The target is a nitroreductase from Rhodococcus. The site spans a helical stretch rich in aromatic, aliphatic and arginine side chains, along with neighbouring strands and loops.

Target sequence: MSTMVSEQTKARIQHDLDARFGRFGVWLYRVTRGRIVRPWGRRVLVLTTRGRRTGMARSVLLQYFPDGTDRIVVAANSGRPTHPAWYHNLTATPEATVEVDGHTLTVRAVELTDAEAKHWWPRVVAIAPSYAKVPERTTRRIPLIRLVPVV

The starting design is a helical minibinder of 89 residues: SEELIAILANSDDKQEVLRAIAHLAYDFVSEDDESVASVDKQAFADEVGELAFAAFEENDKQGGDGEEDMQAFYEAFLEALEKLLQQQQ

All structures and binding outcomes here are computed predictions, not measurements. Each variant makes substitutions in the incumbent, the best binder so far.

## Variant 1: position 68

How does glutamate 68 to aspartate change affinity?

Result: It is predicted to lower it. Glu68, in binder helix 5, rests against target Ser130. Aspartate keeps the charge with less reach, but the variant cannot be placed reliably on the target, so the cause is uncertain.

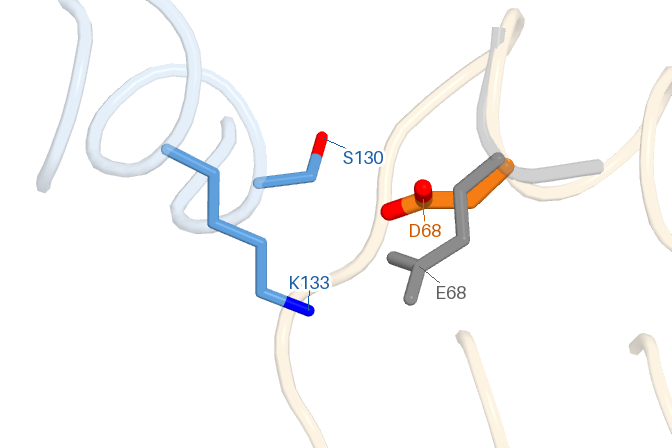
Glutamate 68 (gray) to aspartate (orange), overlaid on the earlier pose, with target Ser130 and Lys133 (blue). Here and below, any dashes link polar atoms that lie close in one sampled model; the text goes by what most predictions agree on, which may be fewer bonds.

## Variant 2: position 66

Does the glycine 66 to phenylalanine variant bind more tightly than the incumbent?

Result: Yes, far more tightly in the prediction. Gly66, at the start of binder helix 5, offers only a backbone hydrogen bond to target Gln63. The new ring lies against target Arg42, Val44, Leu61 and Gln63, probably burying surface that glycine leaves uncovered. The substitution is carried forward.

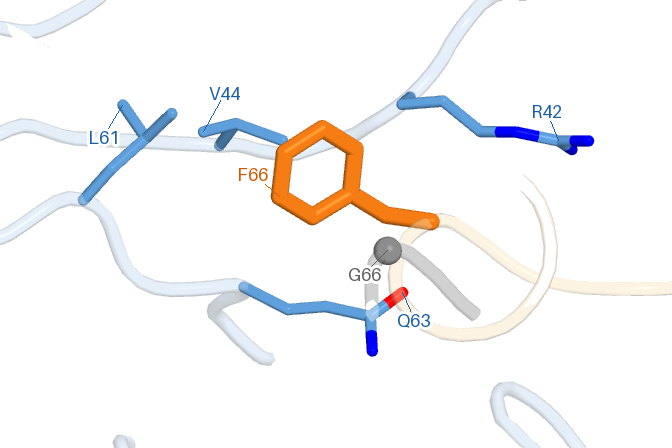
Glycine 66 to phenylalanine, with target Arg42, Val44, Leu61 and Gln63.

## Variant 3: position 73

Would the phenylalanine 73 to tyrosine variant outcompete the incumbent?

Result: No, it is expected to lose heavily. Phe73 in binder helix 5 meets target Phe21, whereas tyrosine holds no consistent contact. The added hydroxyl may be hard to accommodate in this nonpolar spot.

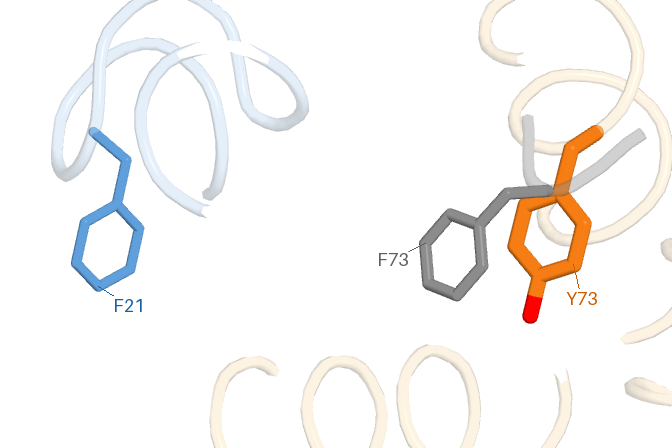
Phenylalanine 73 to tyrosine, with target Phe21.

## Variant 4: position 21

Is isoleucine 21 to serine favourable or unfavourable for binding?

Result: Strongly unfavourable, as modelled. Ile21 in binder helix 2 nestles against target Phe24 and Ile36. Small, polar serine only grazes these and target Leu28, probably leaving a hydrophobic patch poorly filled.

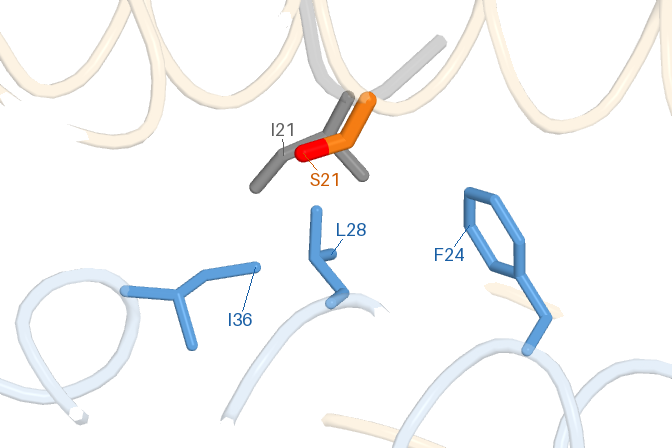
Isoleucine 21 to serine, with target Phe24, Leu28 and Ile36.

## Variant 5: positions 5, 11 and 74

What word describes the binding consequence of isoleucine 5 to valine, serine 11 to tryptophan and tyrosine 74 to lysine?

Result: Decline, predicted to be large. In binder helix 1, valine keeps target Trp27 but loses Val31. In the following loop, tryptophan touches target Pro39, and the backbone hydrogen bond to Arg38 disappears. In helix 5, lysine forms a salt bridge with target Asp18 but gives up tyrosine's contacts with Gln14 and Phe21. Other links to target Arg38 also go, and no single substitution can be blamed.

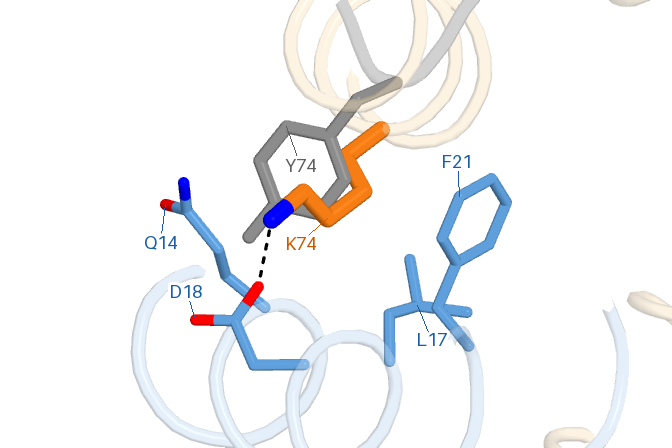
Tyrosine 74 to lysine, with target Gln14, Leu17, Asp18 and Phe21.

## Variant 6: position 32

What does aspartate 32 to glutamate do to affinity?

Result: Predicted affinity falls. Asp32, in a binder loop, lies against target Arg20, and the longer glutamate forms a salt bridge with it. Contacts elsewhere are both gained and lost, leaving no clear explanation. A new salt bridge does not guarantee a better interface.

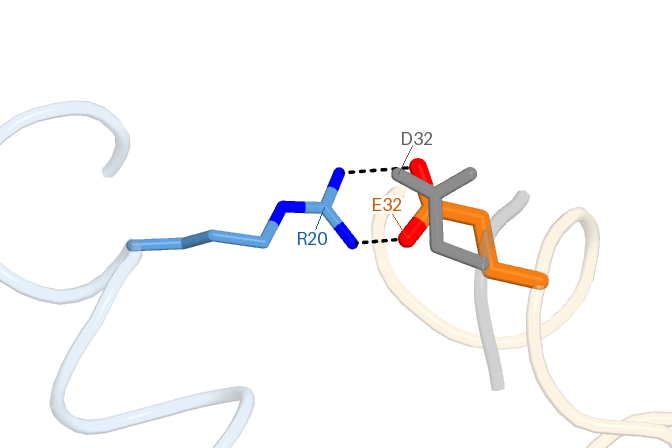
Aspartate 32 to glutamate, with target Arg20.

## Variant 7: position 66

Does phenylalanine 66 to asparagine give tighter binding than the incumbent's?

Result: No, computed binding is much weaker. Asparagine touches target Gly41 and hydrogen-bonds to Gln63, but loses the ring's packing against Arg42, Val44 and Leu61. Together with the glycine comparison, this suggests that nonpolar bulk matters more here than a hydrogen bond.

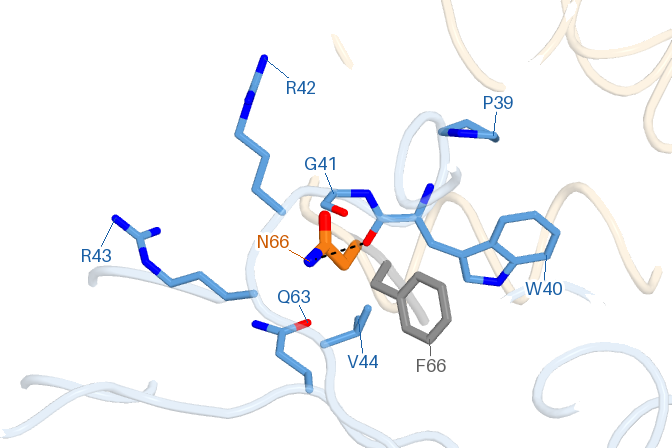
Phenylalanine 66 to asparagine, with target residues including Gly41, Arg42, Val44 and Gln63.

## Variant 8: position 82

Would the glutamate 82 to tryptophan variant outcompete the incumbent?

Result: Plausibly not; they are predicted to be evenly matched, and the incumbent stays. Glu82, late in binder helix 5, touches target Val5 and pairs with the charge of Lys10. Tryptophan instead leans on target Lys10 and Ile13, perhaps an even trade of charge pairing for packing.

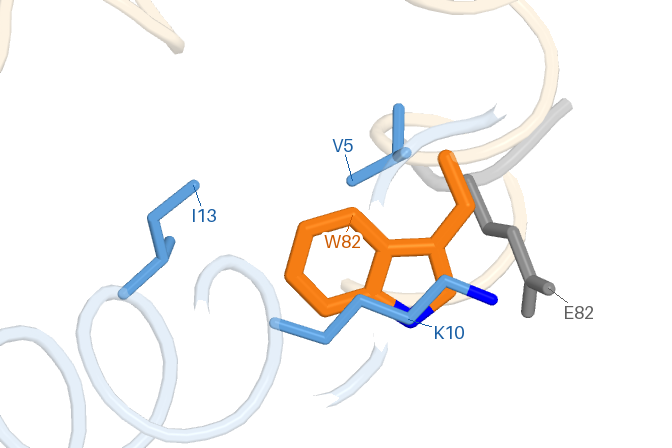
Glutamate 82 to tryptophan, with target Val5, Lys10 and Ile13.

## Variant 9: position 28

Is phenylalanine 28 to isoleucine favourable or unfavourable?

Result: Very unfavourable for predicted binding. Phe28 in binder helix 2 spans target Arg20, Arg23 and Phe24. Isoleucine loses target Arg23, although its backbone hydrogen-bonds to Arg20. A flat ring probably covers this surface better than a shorter, branched chain.

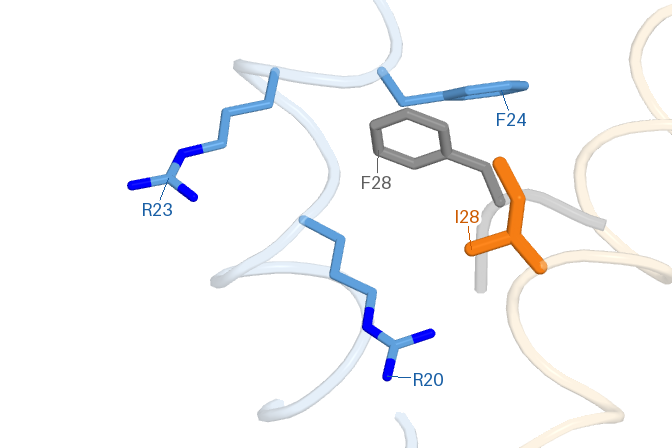
Phenylalanine 28 to isoleucine, with target Arg20, Arg23 and Phe24.

## Variant 10: positions 25, 64 and 67

What follows from alanine 25 to arginine, glycine 64 to methionine and glutamate 67 to isoleucine?

Result: Decline, a steep one in modelled binding. Ala25 in binder helix 2 sits against target Phe24, while arginine reaches Leu17 and Trp27 and pairs with Asp16. Methionine trades the loop glycine's backbone bond to target Arg42 for contact with Ser78. Glu67 in binder helix 5 only brushes the target, while isoleucine meets target Ala19. The whole binder shifts, so these new partners may reflect displacement, with no one substitution identifiable as the cause.

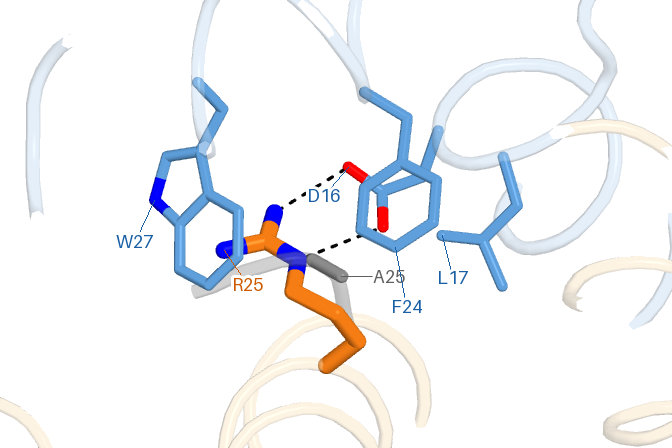
Alanine 25 to arginine, with target Asp16, Leu17, Phe24 and Trp27.

## Variant 11: position 65

How does aspartate 65 to asparagine change affinity?

Result: It is predicted to raise it, and the substitution is kept. In this binder loop, both residues hydrogen-bond to target Ser130, but packing moves from Ala128 and Pro129 to Tyr131. Binder Gly63 also gains backbone bonds to target Ser130. The neutral amide, able to donate as well as accept hydrogen bonds, may seat the loop better.

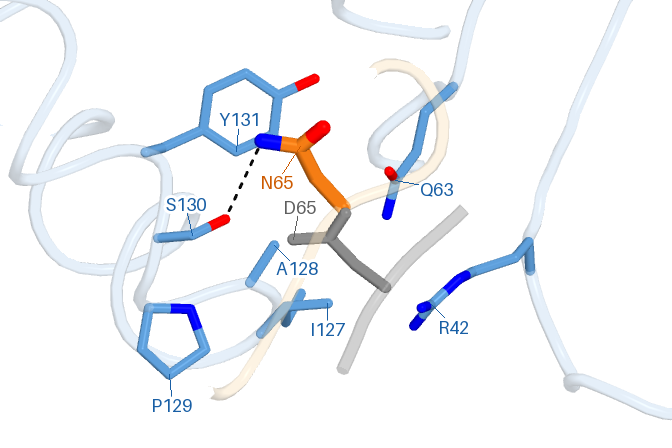
Aspartate 65 to asparagine, with target residues including Ala128, Pro129, Ser130 and Tyr131.

## Variant 12: positions 14, 74 and 77

Do lysine 14 to tryptophan, tyrosine 74 to aspartate and phenylalanine 77 to leucine together tighten binding?

Result: No, predicted binding is far weaker. In binder helix 2, tryptophan keeps target Pro39 but exchanges Trp40 for Ile36. In helix 5, aspartate and leucine both lose the former rings' contact with target Phe21, and aspartate brings a negative charge near target Asp18. Repulsion and lost packing may both contribute, though their effects cannot be separated.

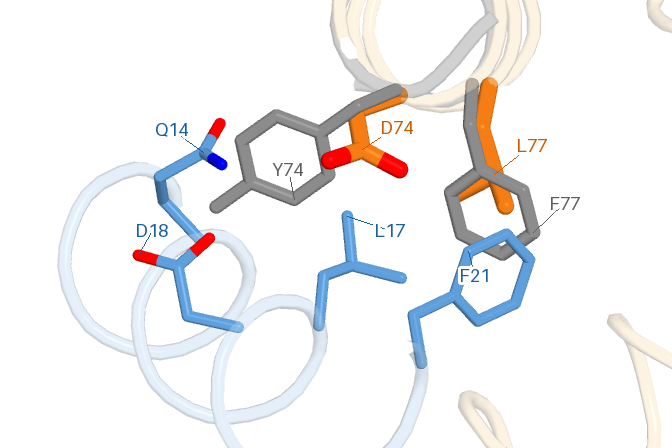
Tyrosine 74 to aspartate and phenylalanine 77 to leucine, with target Gln14, Leu17, Asp18 and Phe21.

## Variant 13: positions 8, 25 and 78

Would a variant with leucine 8 to phenylalanine, alanine 25 to valine and leucine 78 to tyrosine outcompete the incumbent?

Result: No, it is expected to fall far behind. In binder helix 1, phenylalanine gains target Arg35 but loses Ile36 and a backbone bond to Arg38. Valine retains alanine's partner, target Phe24. In helix 5, tyrosine meets target Lys10 where leucine meets Gln14. Binder Ala9 and Asn10 also lose contacts, suggesting that the combination unsettles helix 1.

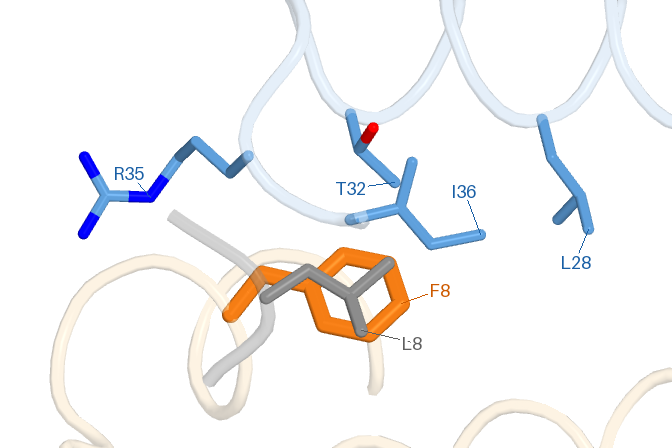
Leucine 8 to phenylalanine, with target Leu28, Thr32, Arg35 and Ile36.

## Variant 14: positions 8, 11 and 68

Is combining leucine 8 to glutamine, serine 11 to asparagine and glutamate 68 to valine favourable or unfavourable?

Result: Markedly unfavourable for computed binding. Polar glutamine loses leucine's hold on target Thr32, Ile36 and Arg38. Asparagine merely skims target Pro39, without serine's backbone bond to Arg38, and valine cannot replace glutamate's hydrogen bond to target Ser130. Any of these losses could contribute.

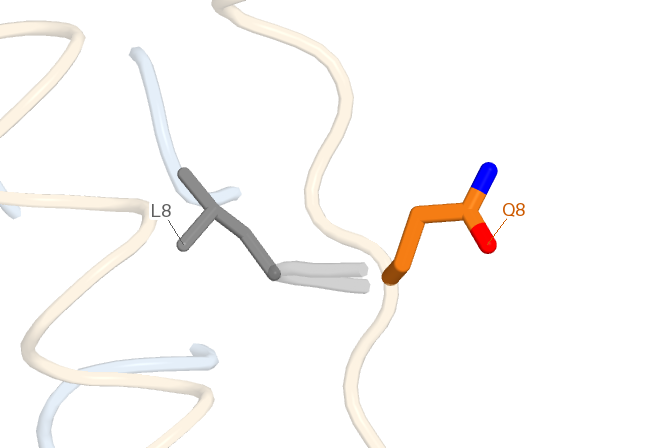
Leucine 8 to glutamine, with the old binder overlaid on the new pose and no target residue near enough to draw.

## Variant 15: positions 29, 74 and 77

What word sums up valine 29 to phenylalanine, tyrosine 74 to lysine and phenylalanine 77 to tyrosine?

Result: Improvement in predicted binding, and all three are carried forward. Val29 in binder helix 2 touches target Leu17, whereas phenylalanine reaches Arg20, Phe21 and Phe24. Lysine replaces tyrosine's hydrogen bonds with a salt bridge to target Asp18. Binder Lys74 and Tyr77 both keep target Phe21 but release Leu17. Aromatic packing and charge pairing may outweigh contacts lost further along helix 5. No substitution earns sole credit, and Lys74 also appears in the poorly ranked variant 5.

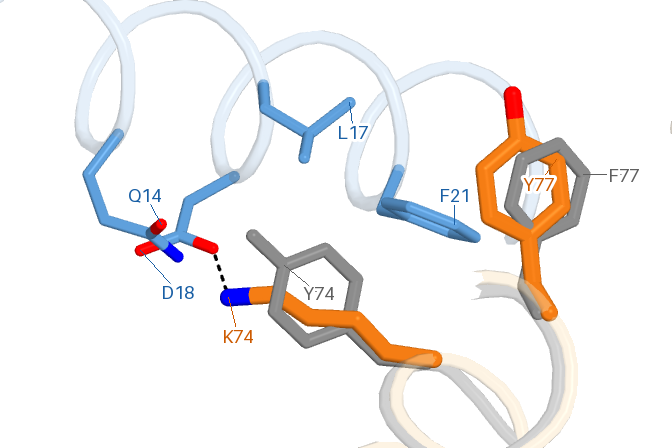
Tyrosine 74 to lysine and phenylalanine 77 to tyrosine, with target Gln14, Leu17, Asp18 and Phe21.

## Variant 16: position 68

How does glutamate 68 to proline change affinity?

Result: It is predicted to lower it sharply. The hydrogen bond to target Ser130 vanishes, proline finds no lasting partner, and the binder sits differently. Proline restricts the backbone and lacks an amide hydrogen, so it may also distort the start of helix 5.

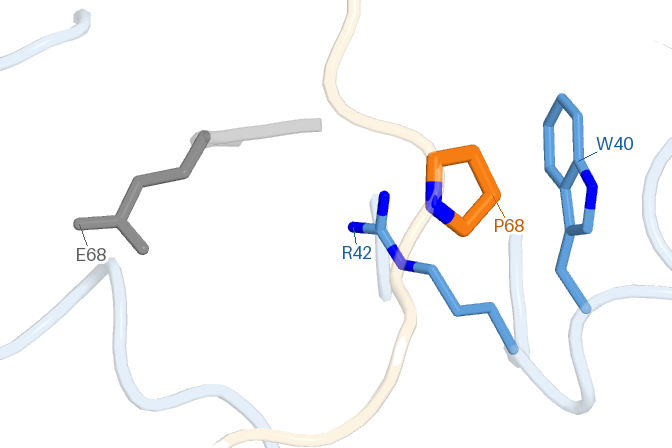
Glutamate 68 to proline, with the old binder overlaid on the new pose, beside target Trp40 and Arg42.

## What this target wants

The best design overall is variant 15, predicted to bind far better than the start, with a confidently modelled interface. It carries Phe29, Asn65, Phe66, Lys74 and Tyr77.

Final sequence: SEELIAILANSDDKQEVLRAIAHLAYDFFSEDDESVASVDKQAFADEVGELAFAAFEENDKQGGNFEEDMQAFKEAYLEALEKLLQQQQ

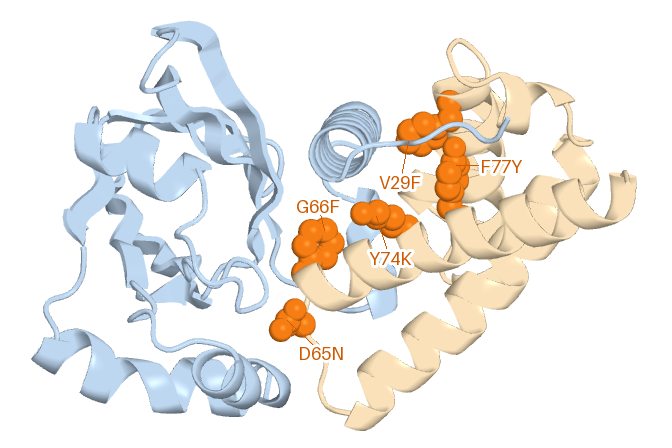
The final complex, with the target pale blue, the binder pale orange and side chains that differ from the start as orange spheres.

The predictions favour well-fitted hydrophobic side chains at the heart of the interface. Single substitutions support binder Phe66 against target Val44 and Leu61, Ile21 and Phe28 around target Phe24, and Phe73 against target Phe21. Evidence for binder Leu8, a small residue at 25, Phe29 and Tyr77 comes only from combinations.

Around this core, they favour binder Asn65 and Glu68 beside target Ser130 and, more tentatively, Lys74 opposite target Asp18. Helix 1 and its adjoining loop hold target Arg38 through bonds that many poorer variants disturb. Binder position 82 accepts either glutamate or tryptophan.

The predictions argue against small or polar residues at binder positions 21 and 66, isoleucine at 28, a longer acid at 32, aspartate or proline at 68, an added hydroxyl at 73 and, probably, negative charge facing target Asp18.